# Packing and charge at a mixed site on inosine-5'-monophosphate dehydrogenase

## The chemical problem

The target is inosine-5'-monophosphate dehydrogenase from Cyanobacteriota, possibly one domain of it; the enzyme catalyses a committed step in guanine nucleotide synthesis. Its site is chemically mixed. Greasy side chains (I29, L32, L58, I60, F71, F73, F86, I90, L94) lie among acidic ones (E26, E33, E55, E62, E88), with R36 and K91 adding positive charge. A binder must bury apolar surface here without stranding a charge. Structures and outcomes alike are computed in what follows, and none should be taken as a laboratory result.

Target sequence: MSNSSPTVQECMTTDPIAVKPLDLIETVIQLLEKHRISGLPVVDDQNYVVGVVTEADLLIRESPLQPPLHFTFLGSIIYFESPSHFHEQIKKSLGMLVQDVMTAKPVTTTPETSLVDAAQIMRDKKVNRLPVLDQTQALIGILTRHDLICALKPQVFGQSES

The binder is a 69-residue minibinder with three helices. In the starting model, helix 3 supplies most of the contacts: I53, L57 and I64 pack on the target, while R63 and R67 pair with target E33 and E55. Helix 1 adds R12, also paired with E33, and helix 2 lies near the target's strands and F80.

Starting binder sequence: SFEERRENLRSRVEFLEKGSDESFSESFKMLIKGTKKELEKAKSEEELKIIKIVIDLLMLYYRIKKRNQ

Predicted starting complex, target first:
Amino acid sequence: MSNSSPTVQECMTTDPIAVKPLDLIETVIQLLEKHRISGLPVVDDQNYVVGVVTEADLLIRESPLQPPLHFTFLGSIIYFESPSHFHEQIKKSLGMLVQDVMTAKPVTTTPETSLVDAAQIMRDKKVNRLPVLDQTQALIGILTRHDLICALKPQVFGQSES
Amino acid sequence: SFEERRENLRSRVEFLEKGSDESFSESFKMLIKGTKKELEKAKSEEELKIIKIVIDLLMLYYRIKKRNQ
């Protein structure tokens, strides 16, 4: 393995930030913004991966330009024009649980998987990140599409230049 | 402080305003303006917390749209 191509273990983020199924969505929003990351693995009490929650899961939906000004978040319509309702509607959405928003049964990989194979998995499954599991199925890392692009650049472009 | 937190949030919403060029919809730009108005009206820590979350959501939306350009 080490003689032919780089592996997931060589490029993954170890000790990844994770959340639990019963965490509030408010916590996810804060972690994604604070750490400038795009997704979080969701783990149970035994560190087994049960899901992934991402920035795409938290996207607002714009509405047509007609009064009252509003947007949709997590299936709720949030109106600006009533300050008390605005705050209450946001609070309601922030009280939702990670398990209610996450993608369950995420696609995962292993530390021994080659980066080329991991890239193929991301393309085929249309995902931007893979939780990395050890032999016991416990979470040990996370690999992102950005990690792949940076690591594979020398293999595709940079090594041929030098 | 409250006013320090408000000022930090103001800087973030102004970043969104300046960064939202013609590739962003008018409805998104109106959401930014509406959020800015709510920020300036805020009178309590709880209100600032709620507005911070909305700003965080707008920032997530903004980052995704910019990445996909």

## Step 1: S27G + L57F

Both edits fall on the starting design, the first parent. On helix 2, S27 hydrogen-bonds to the backbone of target S63 and packs on L65. On helix 3, L57 packs on target I29, I60 and F73. The modelled interface deteriorates with the pair. G27 only grazes P68, and F57 exchanges I29 for F86 and I90. Glycine has no side chain to replace serine's hydrogen bond, which may contribute, but the two effects cannot be separated. The parent stays.

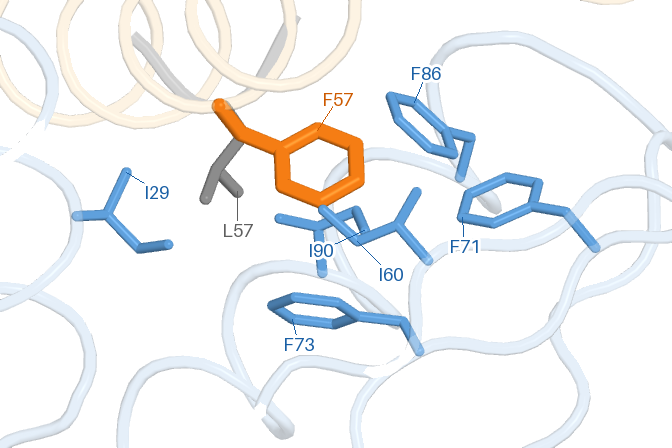
Close-up of L57F with target I29, I60, F71, F73, F86 and I90; the old side chain is gray, the new one orange and the target's residues blue. These views use one predicted model apiece and draw its polar contacts as dashes; only those that persist from model to model count as bonds in the text.

## Step 2: S27M + Y61N

The same serine is edited again, this time together with Y61 on helix 3, which packs on target L59, I60 and E62 and hydrogen-bonds to E62. Predicted affinity is higher, and both edits are carried forward. M27 now packs on target H70, F71 and F86, while N61 hydrogen-bonds to the backbone of L58 and I60. A plausible reason is that methionine offers the aromatic residues more apolar surface than serine does, though the pair leaves each edit's share unknown.

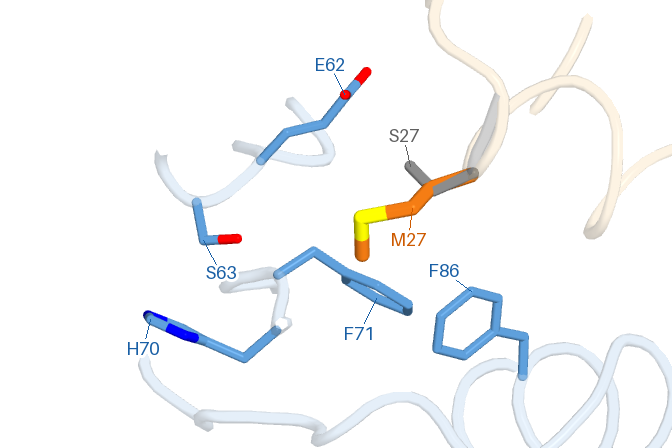
Close-up of S27M with target E62, S63, H70, F71 and F86.

## Step 3: M27G + N61Y

Here M27 loses its side chain and N61 returns to tyrosine. In the parent, M27 packs on target H70, F71 and F86, and N61 holds the backbone of L58 and I60. The calculation strongly disfavors the combination. G27 makes only slight contact with E62, L69 and F71; Y61 packs on I60 and E62. The loss of apolar surface at 27 probably matters, but the tyrosine may share the blame. Neither edit is kept.

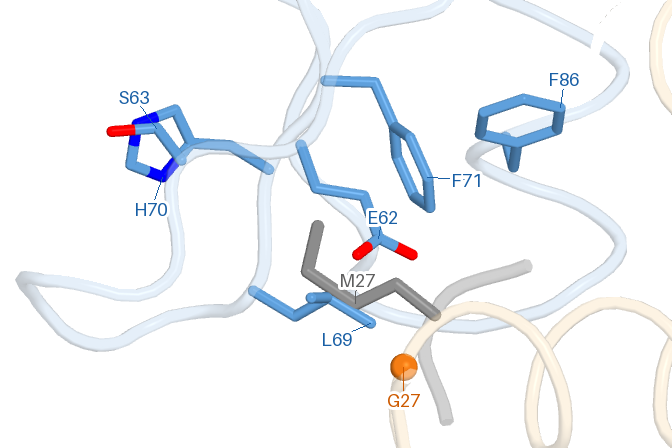
Close-up of M27G with target E62, S63, L69, H70, F71 and F86.

## Step 4: I64V

I64, near the end of helix 3, packs on target E55 and L59. The edit trims it to the slightly smaller valine. The modelled interface improves, and V64 enters the parent. It packs on the same two residues, while a neighbouring contact, from the binder's M59 to target E33, disappears. The contacts do not account for the gain.

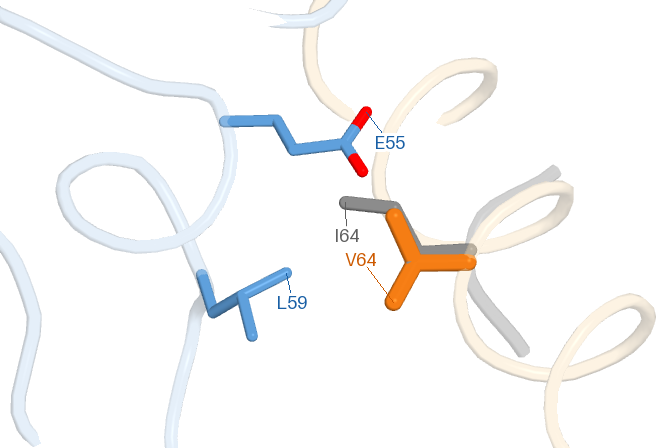
Close-up of I64V with target E55 and L59.

## Step 5: G34S

G34 sits on helix 2, just within reach of target P83, S84 and H87. Serine adds a small polar side chain. Predicted affinity is essentially unchanged, so the parent stands. S34 does hydrogen-bond to the backbone of P83 and pack on that residue, but K33 no longer packs on P83 and V54 no longer packs on I90. The new contacts may simply offset the lost ones.

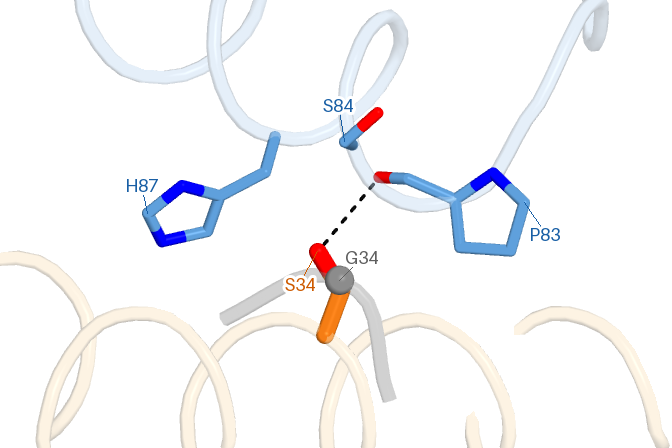
Close-up of G34S with target P83, S84 and H87.

## Step 6: R63Q

On helix 3, R63 forms a salt bridge with target E33, although target R36, of like charge, is close by. Glutamine keeps the polarity and removes the charge. The calculation disfavors this single edit by a wide margin, and R63 is retained. Q63 has no steady contact with the target. The likely reason is the lost charge pairing: a neutral side chain cannot form a salt bridge with E33.

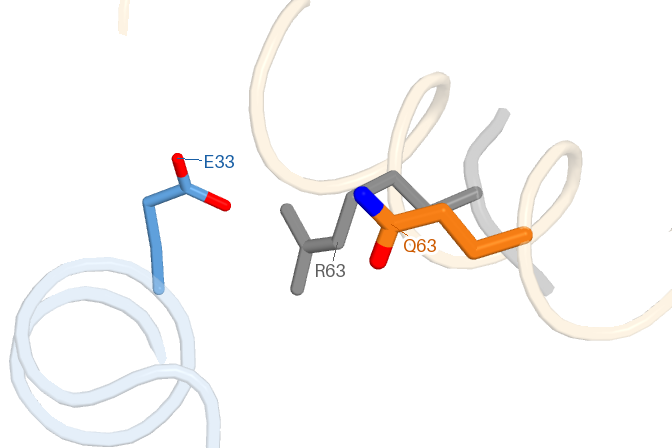
Close-up of R63Q with target E33.

## Step 7: L58N + R63Q

Glutamine at 63 is tried again, alongside asparagine at L58, a helix 3 residue that only brushes target I60. Once more the modelled interface deteriorates severely, and the parent is unchanged. N58 touches I60 as lightly as leucine did, and Q63 again finds no steady partner. Since R63Q alone is already predicted to be very costly, the pair says little about position 58.

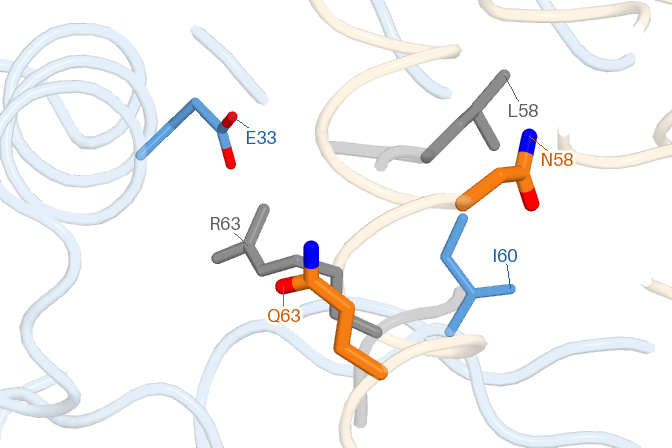
Close-up of R63Q and L58N with target E33 and I60.

## Step 8: I53Y + L57M

These edits change two apolar residues of helix 3. I53 packs on target E26, I29, Q30 and L94; L57 packs on I29, L58, I60 and F73. Predicted affinity is lower, and neither edit is kept. Y53 gains a hydrogen bond to S93 and packs on E26, I90, S93 and L94, while M57 packs on I60, F73 and I90. Both side chains lose I29, which may outweigh the added hydrogen bond.

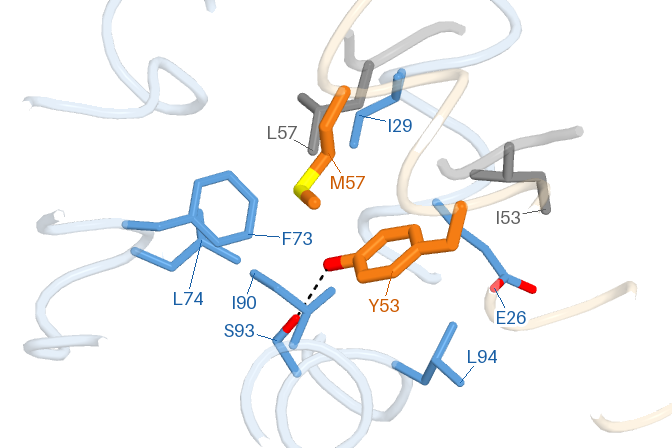
Close-up of I53Y and L57M with target E26, I29, F73, L74, I90, S93 and L94.

## Step 9: F28N + K37E

Both edits are on helix 2. F28 has no steady target contact, and K37 only skims target S84. Replacing them with asparagine and glutamate leaves the prediction about where it was, so the parent remains. N28 lightly touches F71, and E37 lightly touches P83 and S84. Such sparse contact before and after fits the small effect.

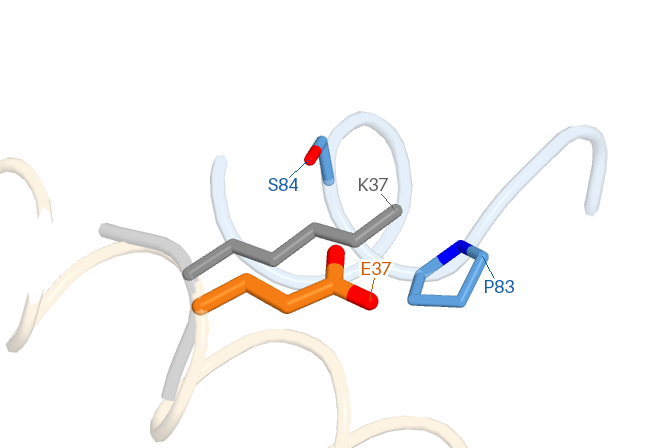
Close-up of K37E with target P83 and S84.

## Step 10: K37S

K37 is edited alone, to a short, uncharged serine; the lysine it replaces has only its faint contact with target S84. The calculation again finds no real difference, and the lysine stays. S37 does not touch the target steadily. This position appears to contribute little to the modelled interface.

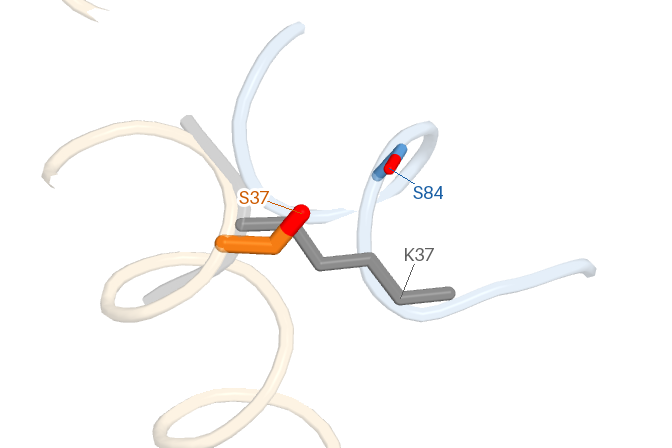
Close-up of K37S with target S84.

## Step 11: R12K + I51V

By this stage of the modelling, R12 on helix 1 sits only at the margin of target E33, and I51 on helix 3 lightly touches H87. Both edits are conservative: one keeps the positive charge, the other the apolar character. Predicted affinity holds level, and the parent is kept. K12 makes no steady contact, while V51 still brushes H87. Little contact was at stake in either place.

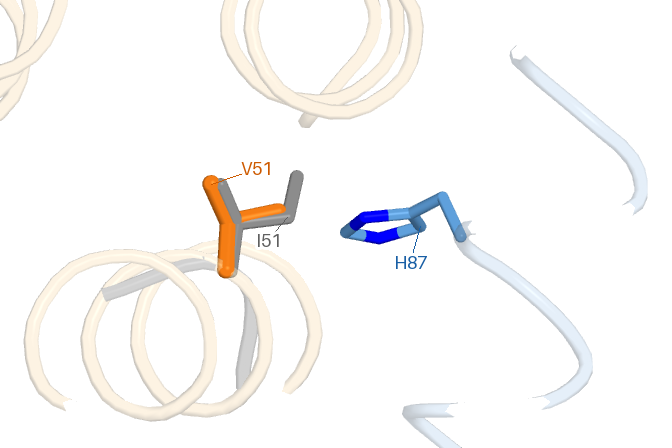
Close-up of I51V with target H87.

## Step 12: K49R + L60I

K49, on helix 3, has no steady target contact in the parent. L60, further along the helix, packs on target L32, E55 and L58. The pair is favored by the calculation, and both edits join the parent. R49 forms a salt bridge with target E26, and I60 packs on I29, L32 and E55. The new charge pairing is a reasonable explanation, but the reshaped apolar contact at 60 could matter as much.

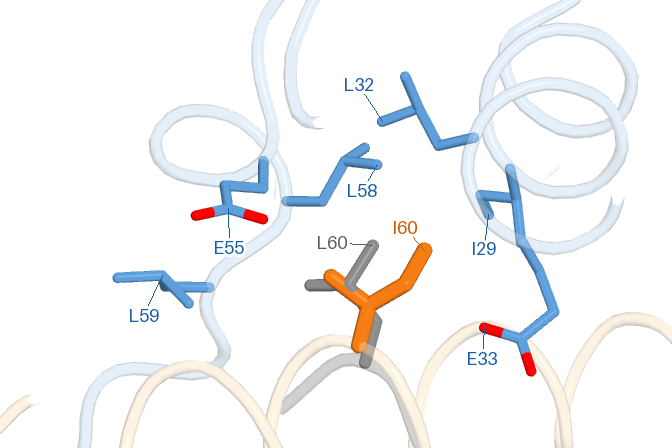
Close-up of L60I with target I29, L32, E33, E55, L58 and L59.

## Step 13: I50V

I50, on helix 3, packs on target K91. Valine is one carbon shorter and equally apolar. The modelled interface is neither better nor worse to any meaningful degree, so isoleucine remains. V50 keeps the K91 contact, although M27 no longer packs on F86. The preserved contact is consistent with the flat result.

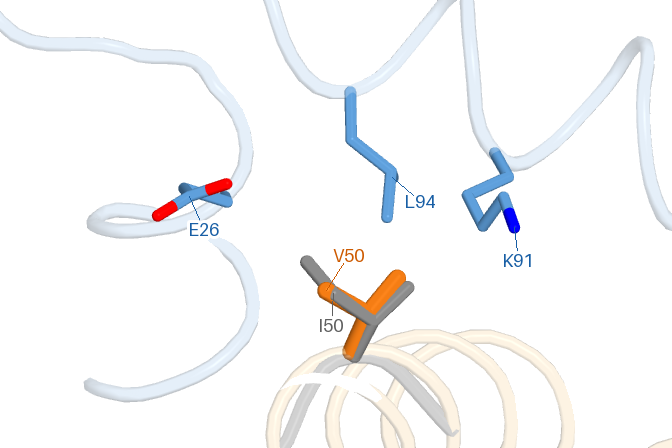
Close-up of I50V with target E26, K91 and L94.

## Step 14: M27K + L57R

Two apolar residues become positively charged. M27 packs on target E62, L69, F71 and F86; L57 packs on I29, L58, I60 and F73. The calculation disfavors the pair heavily, and the parent is retained. The model no longer places the binder with confidence, so no new contacts can be read. Charge set against largely greasy surroundings is the probable difficulty, without showing which edit does more harm.

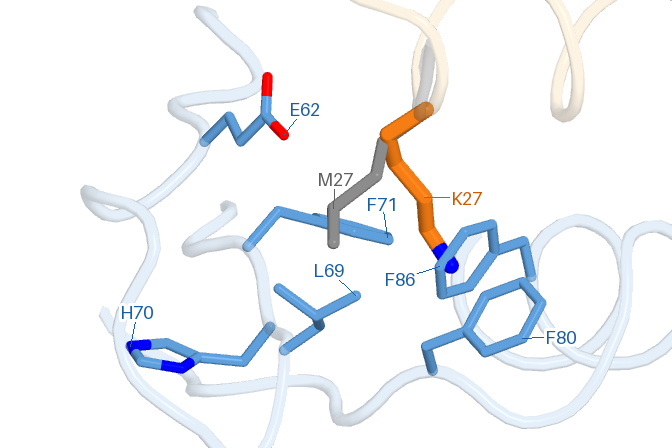
Close-up of M27K, the variant laid onto the earlier design's pose, with target E62, L69, H70, F71, F80 and F86.

## Step 15: L57D

This step changes L57 alone, giving aspartate the place of a leucine that packs on target I29, L58, I60 and F73. Predicted affinity falls sharply, and leucine stays. Again the binding pose cannot be trusted, so individual contacts are not interpretable. A short, charged side chain is a poor substitute for leucine among apolar neighbours, which likely explains the loss.

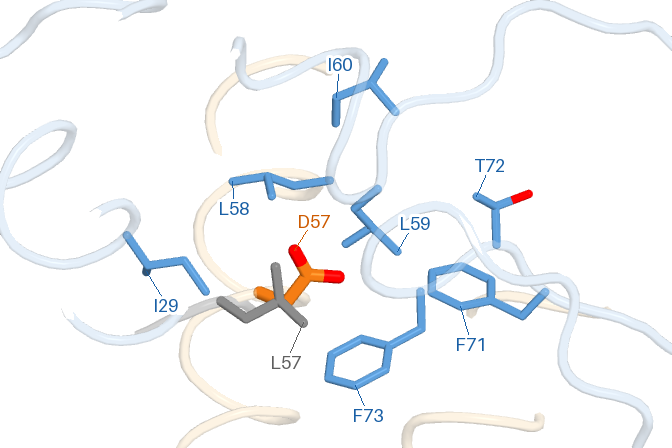
Close-up of L57D with target I29, L58, L59, I60, F71, T72 and F73.

## Step 16: D56F + N61M

D56, on helix 3, lies against target E33 despite their like charges. N61 hydrogen-bonds to the backbone of L58 and I60 and packs on L59 and I60. With both made apolar, the prediction barely moves, and the parent is kept. The pose shifts: F56 packs on I29 and E33, M61 on L59, I60 and E62. New packing, along with relief of the charge repulsion, may compensate for the lost hydrogen bonds.

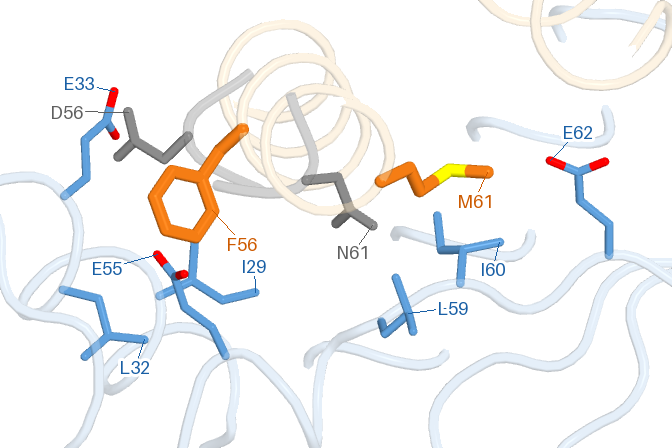
Close-up of N61M and D56F with target I29, L32, E33, E55, L59, I60 and E62.

## Step 17: I53V + L57V

Both helix 3 residues are shortened but stay apolar. I53 starts with target E26, I29, Q30 and L94, and L57 with I29, L58, I60 and F73. The modelled interface deteriorates, and the longer side chains are retained. V53 loses Q30 and V57 loses L58. Reduced apolar surface is a likely cause, shared between the two positions in unknown proportion.

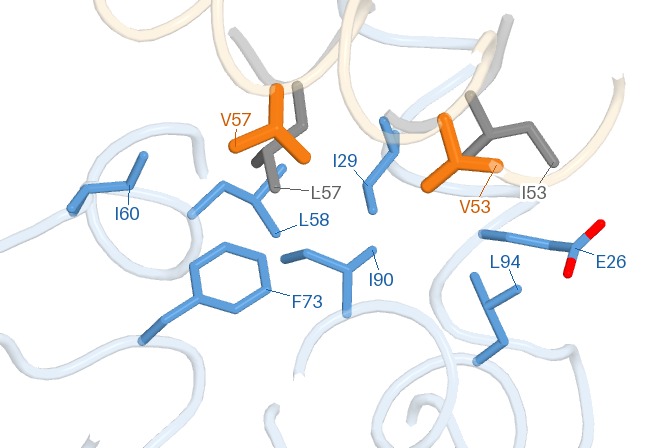
Close-up of L57V and I53V with target E26, I29, L58, I60, F73, I90 and L94.

## Step 18: E38L + N61V

E38, on helix 2, packs on target H87 with the like-charged E88 nearby; N61 keeps its backbone hydrogen bonds to L58 and I60. The calculation puts this double edit far below the parent, which is unchanged. In a shifted pose, L38 packs on F86 and V61 on L59 alone. Valine cannot replace asparagine's hydrogen bonds, a possible factor, but the shift and the second edit obscure the cause.

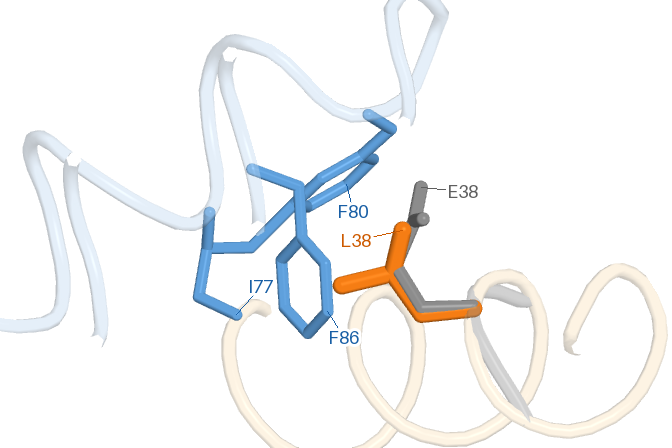
Close-up of E38L with target I77, F80 and F86.

## Step 19: N61Y + R63E

N61 is again exchanged for tyrosine, while R63, the partner of target E33, has its charge reversed. Predicted affinity is much lower, and neither edit is accepted. Y61 packs only on L59, and E63 now sits near E33 with the same charge. Repulsion in place of a salt bridge is the likeliest reason, though tyrosine's part remains unresolved.

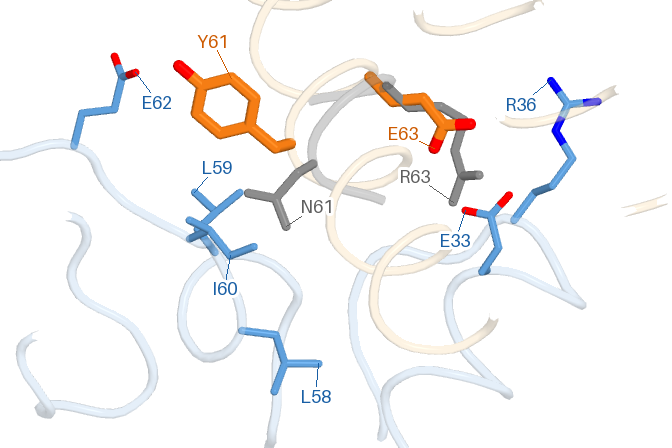
Close-up of N61Y and R63E with target E33, R36, L58, L59, I60 and E62.

## The final design

The best design is the parent left by K49R + L60I. Relative to the start it carries S27M + K49R + L60I + Y61N + I64V, and its predicted affinity is far higher.

Final binder sequence: SFEERRENLRSRVEFLEKGSDESFSEMFKMLIKGTKKELEKAKSEEELRIIKIVIDLLMINYRVKKRNQ

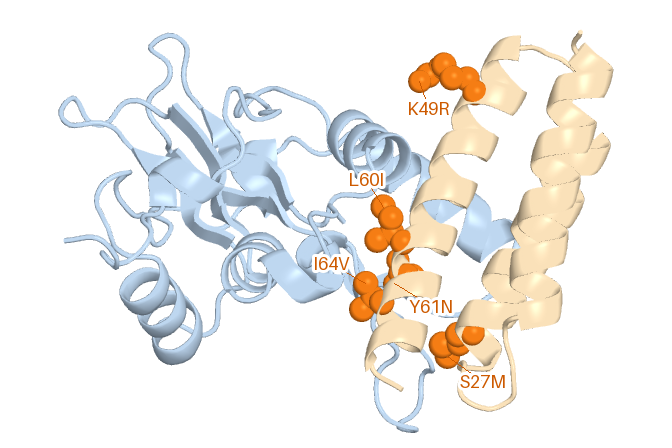
The whole final complex, with the target pale blue, the binder pale orange and the side chains that differ from the start as orange spheres.

## What this target wants from a binder

The predictions favor a binder whose third helix combines an apolar face with well-placed positive charge. Position 57 is the clearest apolar site: aspartate alone is very costly, and phenylalanine, methionine, valine and arginine all appear in losing pairs. Leucine, facing target I29, L58, I60 and F73, is the best choice tried. Isoleucine at 53 looks suitable too, but its tyrosine and valine variants were tested only alongside changes at 57.

Position 63 needs a positive charge opposite target E33. Neutral glutamine alone is strongly disfavored, and glutamate does badly in a pair. Arginine at 49, facing E26, is promising, but its benefit is not separated from that of isoleucine at 60.

On helix 2, position 27 appears to want a long apolar side chain near F71 and F86; glycine and lysine fare poorly there, always in company. Valine at 64 is favored on its own, for reasons the contacts do not reveal. Asparagine at 61 suits the backbone of L58 and I60, yet methionine is tolerated alongside D56F, so those hydrogen bonds are not strictly required.

Positions 34, 37 and 50 tolerate the single changes tried, leaving room to adjust other properties. What the predictions warn against most clearly is a negative charge at 57 or the loss of the positive charge at 63.